The target was TsaE, the ATPase subunit of the tRNA threonylcarbamoyltransferase complex, from Candidatus Absconditabacteria. Its binding site was a mostly helical, acidic surface with a few hydrophobic side chains, and the starting design was a 64-residue minibinder that faced it with two helices. Nothing here was measured: every structure and every effect on binding is a prediction.

Target sequence: MIINSPNEMKEKAHQIIQKKSKILLNGQLGAGKTQFVKGVANFLKIDESKIQSPTYSYMHEYEETLLHIDMYRLETPEDMIQKGILEKIEEYKWICIEWPKFQEYYQDNEFLSIDIRKLENEKRELIY

Starting binder: MSRRERRLRKEIATVAKIIAIALYLRDKYQRGGDNSPRVRRSLRQAFESLREYRAKYRRLRAQL

Co-folded model of the target and the binder:
Amino acid sequence: MIINSPNEMKEKAHQIIQKKSKILLNGQLGAGKTQFVKGVANFLKIDESKIQSPTYSYMHEYEETLLHIDMYRLETPEDMIQKGILEKIEEYKWICIEWPKFQEYYQDNEFLSIDIRKLENEKRELIY
Amino acid sequence: MSRRERRLRKEIATVAKIIAIALYLRDKYQRGGDNSPRVRRSLRQAFESLREYRAKYRRLRAQL
């Protein structure tokens, strides 16, 4: 699936989240993972300007509705438990995880894994 | 069953699942026989998580 603009990313995020409420986002820095999350926030009526990757805090909870996780700095599954991430994953319907790790401890059939690739001319490719 | 009781039982189930995962991780590291600083830290984290979640489990059960 080729995405030609930020508005198309938002529209695609709307379509996807209506079918799968829990999303694993794979892709390099700058590929568009956080832009996808902004699209999910827009669907949920959350101010998308508040969305930023929680790289150093590991997770943000938006309006008790959207759980946004960034696992880039997470080193062990024990850290995931100690930081309360597993508990929060069980509490939320709407979840977006950037840089997913340790999926064997939380992934089930409610999750959709998406690969985002940056292409030429500001285009993106979504693979899922 | 009341709305409060349903929510409480869901929380208990979640905490029990996390305890099971923490026990699995603890046992994994103990069986490995590796005493490196990294493994010792991971093992300490697993014990700390077990202490915290077992206490939470008891507290939630007491509210039933």

## Variant 1: I21L and E52Q

Following I21L and E52Q, the binder was predicted to bind more weakly. Leu21, on the first helix, packed against the target's Ile81 and Tyr105 just as isoleucine had. Position 52, on the second helix, made no lasting contact in either form, so the contacts did not explain the loss.

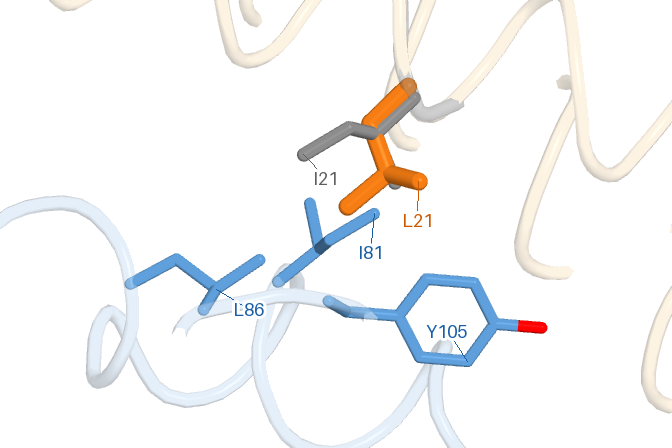
I21L beside target Ile81, Leu86 and Tyr105, with the old side chain gray, the new one orange and target residues blue. Throughout, dashed lines are the polar contacts of just the one model drawn; the text counts only contacts that most of the models share.

## Variant 2: K17H and Q45M

With K17H and Q45M, predicted affinity fell. Lys17 had formed a salt bridge with target Glu90, whereas His17 packed against and hydrogen-bonded to Glu87. Gln45 had touched target Glu78, Asp79 and Gln82, but Met45 held no steady contact. The binder also sat differently, and neither edit could be singled out.

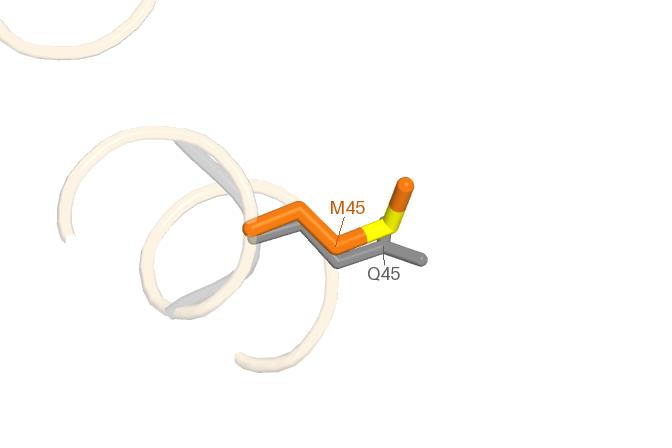
Q45M, with the old binder superimposed on the new pose and no target residue near enough to draw.

## Variant 3: I18V and I21A

According to the structural model, I18V and I21A greatly decreased binding, and the binder could not be placed reliably. The two isoleucines had covered target Leu86, Glu87, Ile81 and Tyr105. Shrinking both probably left the site's hydrophobic patch underfilled.

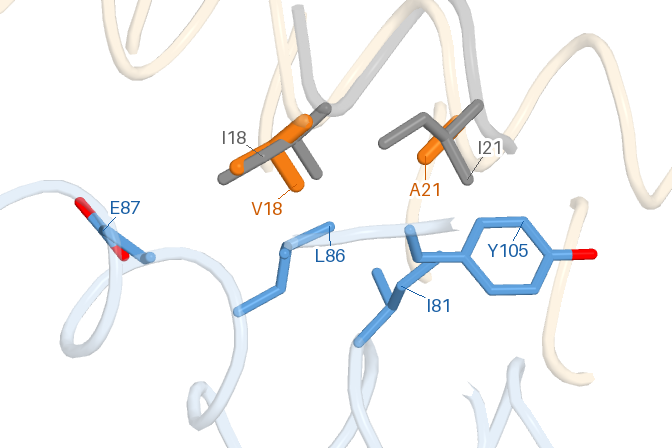
I18V and I21A with target Ile81, Leu86, Glu87 and Tyr105.

## Variant 4: K10R and I18V

Following K10R and I18V, the modelled complex was less stable. Lys10 had only grazed target Glu90, and Arg10 found no regular partner. Val18 still met Leu86 and Glu87, perhaps less snugly with one carbon fewer, although its effect was not isolated.

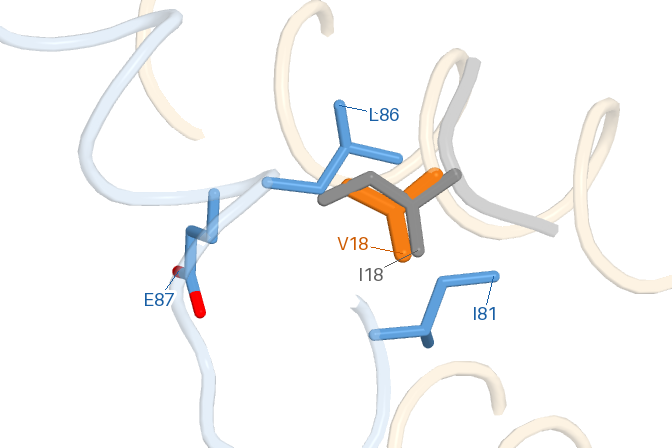
I18V near target Ile81, Leu86 and Glu87.

## Variant 5: Y24K and Y53E

Once Y24K and Y53E were made, the predicted interaction was undermined. Tyr24 had rested against target Tyr105, while Tyr53 had packed on Ile81 and hydrogen-bonded to Glu87. Neither replacement kept these contacts, and Glu53 may have been repelled by the acidic surface. Ile18 also lost Leu86, and Gln45 lost its hydrogen bonds.

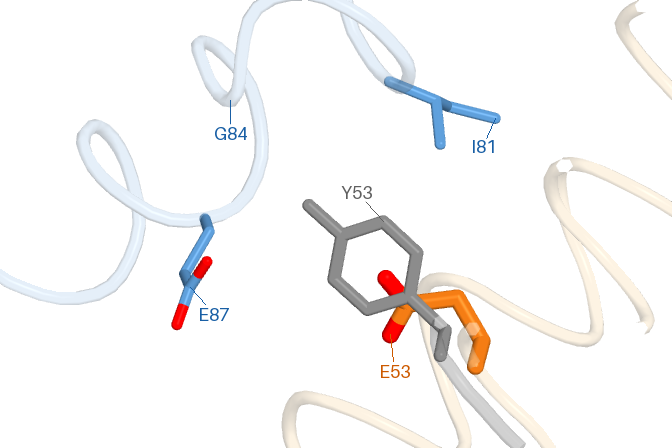
Y53E with target Ile81, Gly84 and Glu87.

## Variant 6: I18S and S42T

Following I18S and S42T, the binder was expected to bind far more weakly, and no dependable pose emerged. Ile18 had packed against target Leu86 and Glu87, and Ser42 against Glu78. A small polar serine is a poor partner for leucine, making I18S a plausible but unproven cause.

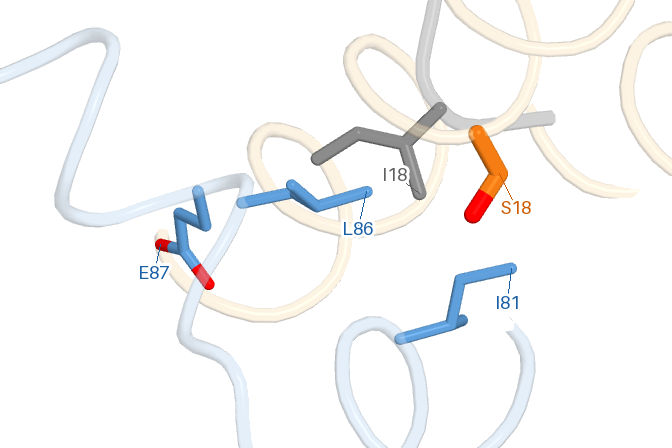
I18S beside target Ile81, Leu86 and Glu87.

## Variant 7: T14H and Y29R

With T14H and Y29R, predicted affinity dropped sharply and the binder's placement became uncertain. Thr14 had lain against target Glu87 and Glu90, and Tyr29 had both packed on and hydrogen-bonded to Glu78. Crowding by histidine or loss of the tyrosine ring could have been responsible.

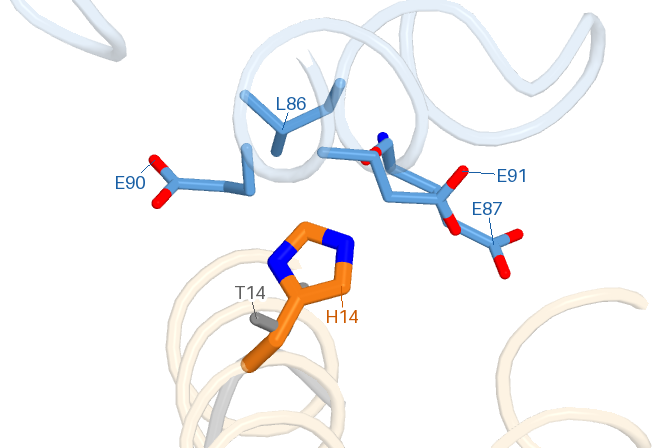
T14H among target Leu86, Glu87, Glu90 and Glu91.

## Variant 8: I21W

According to the model, I21W greatly decreased binding, leaving no trustworthy pose. Ile21 had fitted against target Ile81 and Tyr105. Tryptophan is also hydrophobic, but its broad, rigid ring probably suited that space poorly.

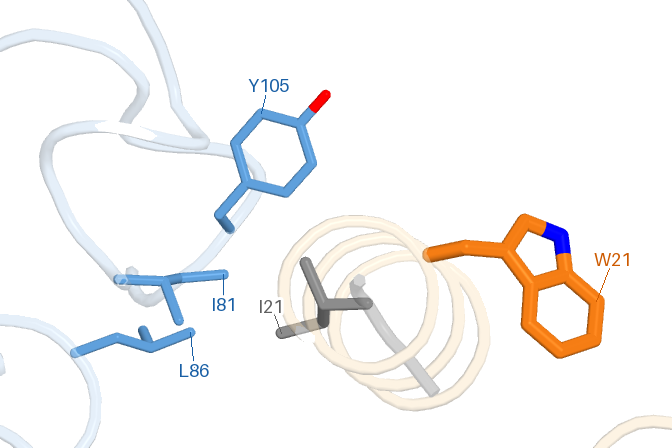
I21W with target Ile81, Leu86 and Tyr105.

## Variant 9: L25Y

Following L25Y, the computed complex was much less stable, with no well-defined arrangement. Leu25, on the first helix, had packed against target Pro77 and Glu78. The longer tyrosine, with its polar tip, may not have fitted there.

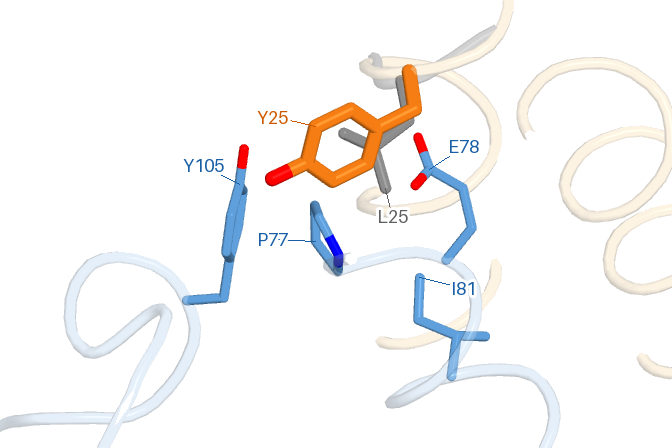
L25Y superimposed on the earlier pose, near target Pro77, Glu78, Ile81 and Tyr105.

## Variant 10: I21L

Once I21L was made alone, the predicted interaction was weakened, so this edit needed no help from E52Q to do harm. Leucine again touched target Ile81 and Tyr105. Because it differs from isoleucine only in branching, side-chain shape appeared to matter here.

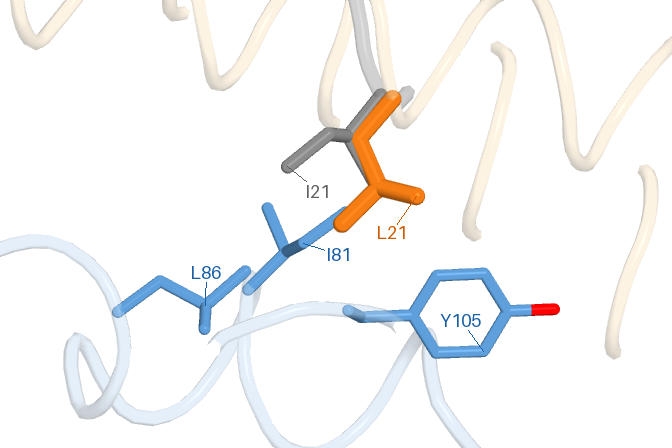
I21L next to target Ile81, Leu86 and Tyr105.

## Variant 11: A46K

Following A46K, the binder was predicted to bind more weakly. Ala46 had just brushed target Glu78, and Lys46 made no stable contact despite the nearby acids. Neighbouring Gln45 lost its packing on Glu78 and its hydrogen bonds to Asp79 and Gln82, suggesting that lysine disturbed the second helix's seating.

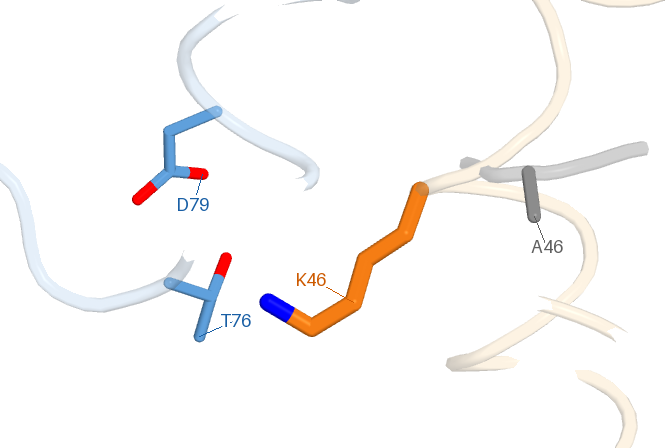
A46K near target Thr76 and Asp79, with the old binder superimposed on the new pose.

## Variant 12: Y53V

With Y53V, predicted affinity fell steeply, and the binder could not be positioned with confidence. Tyr53 had offered its ring to target Ile81 and its hydroxyl to Glu87. Valine lacks a hydroxyl and was probably too short to replace the ring.

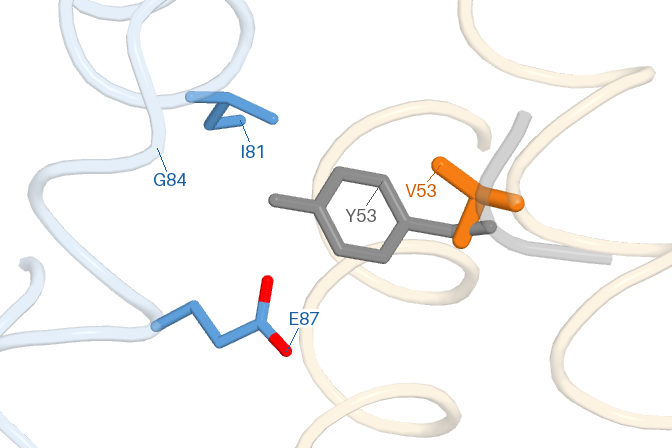
Y53V overlaid on the earlier pose, with target Ile81, Gly84 and Glu87.

## Variant 13: I21M and S42N

According to the model, I21M and S42N greatly decreased binding and left the pose unresolved. Flexible methionine may have matched target Ile81 and Tyr105 less well than isoleucine, while asparagine added bulk where Ser42 had met Glu78. Their effects could not be separated.

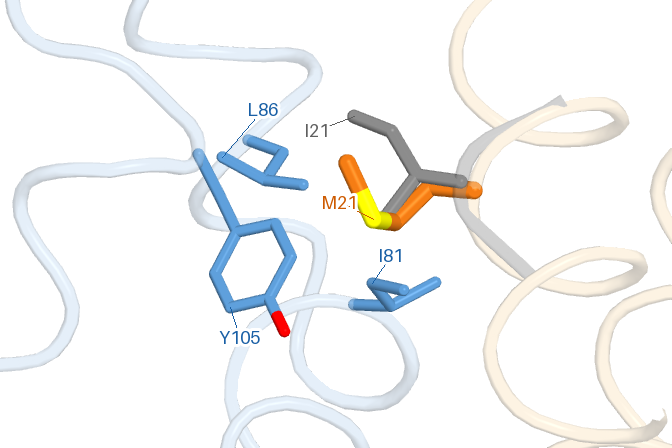
I21M overlaid on the earlier pose, with target Ile81, Leu86 and Tyr105.

## Variant 14: Q45I

Following Q45I, the modelled complex was much more stable. Ile45 kept the packing against target Glu78 and Gln82 but gave up glutamine's hydrogen bonds to Asp79 and Gln82, while binder Ser42 gained one to Glu78. A compact, branched side chain probably fitted well against the carbon portions of these polar residues, at a lower cost in shedding water. This variant replaced the starting design as the current lead.

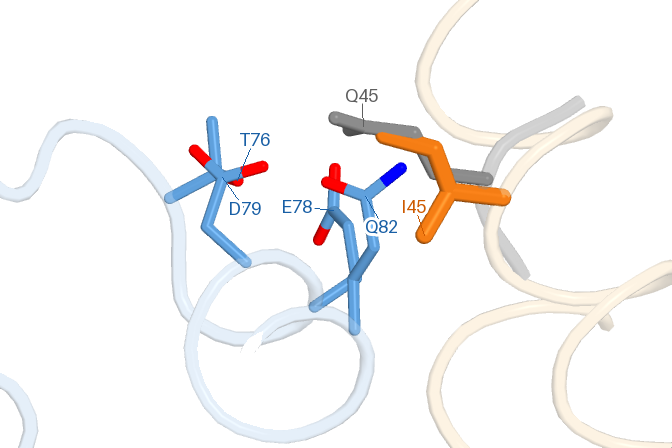
Q45I with target Thr76, Glu78, Asp79 and Gln82.

## Variant 15: E11K and A46L

Once E11K and A46L were added, the predicted interaction was strengthened. Neither position had held a steady contact in the current lead. Lys11 now formed salt bridges with target Glu87 and Glu91, Leu46 packed against Glu78, and binder Lys17 gained a salt bridge to Asp108. Either the charge reversal or the extra packing could have helped, and both edits joined Q45I in the current lead.

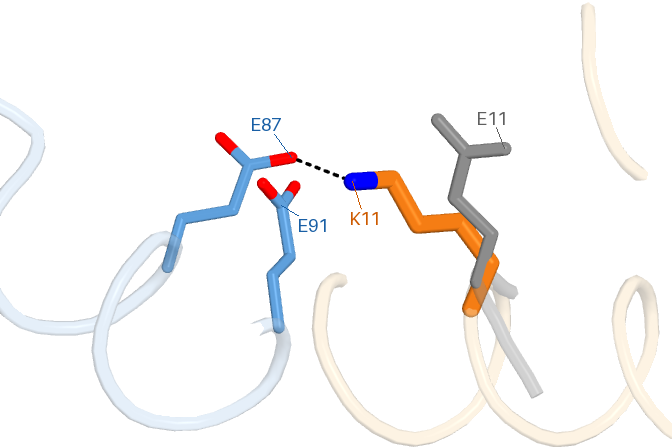
E11K with target Glu87 and Glu91.

## Variant 16: I21W and S49Y

Following I21W and S49Y, the binder was predicted to bind far more weakly than the current lead. Trp21 retained isoleucine's contact with target Tyr105. Ser49 had only skimmed Ile81 and Gln82, whereas Tyr49 packed against both and hydrogen-bonded to the Gln82 backbone. These added contacts did not explain the decline, although the earlier result for I21W alone cast suspicion on tryptophan.

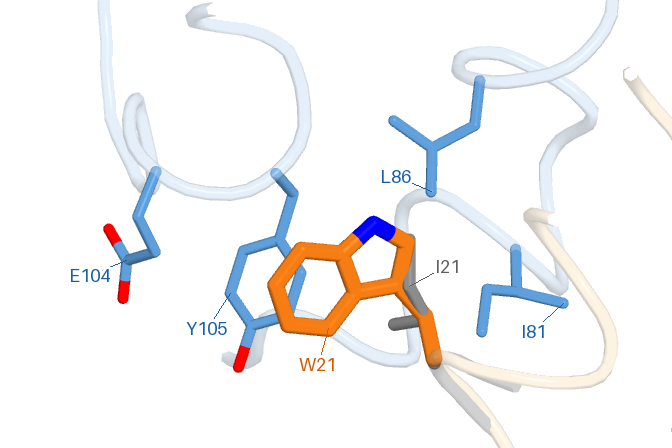
I21W near target Ile81, Leu86, Glu104 and Tyr105.

## Variant 17: L46N and Y53Q

With L46N and Y53Q, predicted affinity went down. Asn46 still packed against target Glu78 and added a hydrogen bond, but binder Ser42 lost its hold on that residue. Gln53 kept neither of tyrosine's contacts with Ile81 and Glu87, a likely contributor to the loss. A new salt bridge from binder Arg41 to target Glu75 did not compensate.

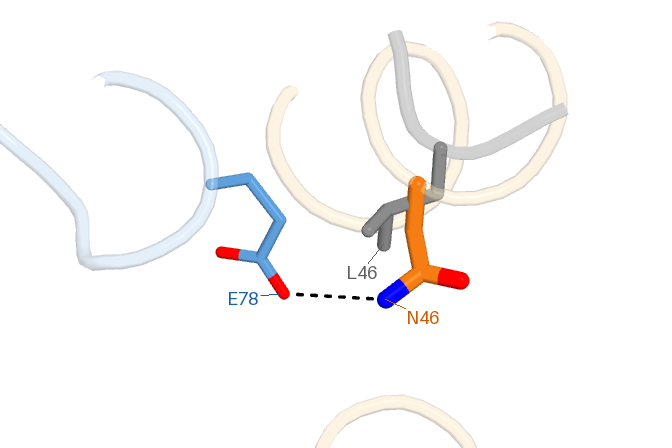
L46N beside target Glu78.

## Variant 18: Q30R

According to the model, Q30R left binding essentially unaffected. Neither glutamine nor arginine at this first-helix position engaged the target steadily, so the added charge apparently had no partner. The current lead was retained.

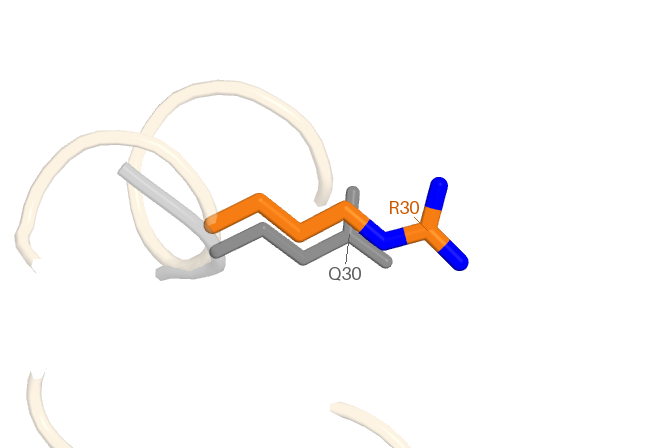
Q30R, with no target residue close enough to show.

## What the predictions favored

The best design was variant 15, carrying E11K, Q45I and A46L. It had a confidently modelled interface and was predicted to bind far better than the starting design.

Final binder: MSRRERRLRKKIATVAKIIAIALYLRDKYQRGGDNSPRVRRSLRILFESLREYRAKYRRLRAQL

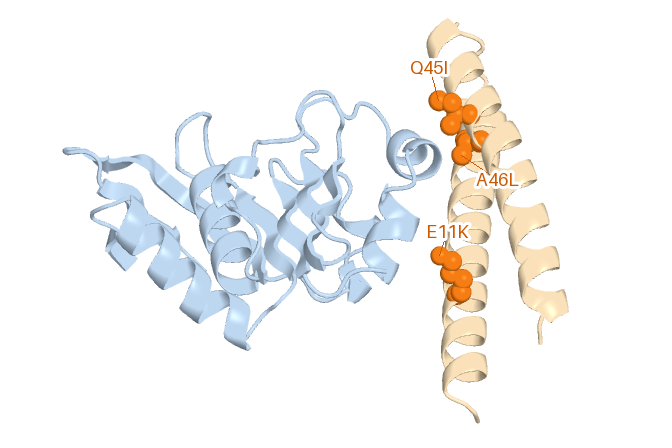
The final complex, with the target pale blue, the binder pale orange and side chains that differ from the start as orange spheres.

The predictions favored branched hydrophobic side chains at binder positions 18, 21 and 25, where Ile, Ile and Leu together covered target Pro77, Ile81, Leu86 and Tyr105. On the second helix they favored Ile45 and Leu46 against Glu78, with Ile45 also meeting Gln82. Tyr29 and Ser42 hydrogen-bonded to Glu78, and Tyr53 combined packing on Ile81 with a hydrogen bond to Glu87.

Around this packing, the favored design kept a small Thr14 and placed positive charges where they reached target acids: Lys11 at Glu87 and Glu91, Lys17 at Glu90 and Asp108, Arg41 at Asp79, and Lys56 at Glu87. Several of these preferences rested on paired edits or on contacts alone.

The predictions argued against reshaping Ile21, putting tyrosine at position 25, replacing Tyr53 or placing lysine at position 46, and more tentatively against shrinking Ile18. Extra charge without a partner brought no predicted benefit, and extra hydrogen bonds did not reliably make up for a poorer fit.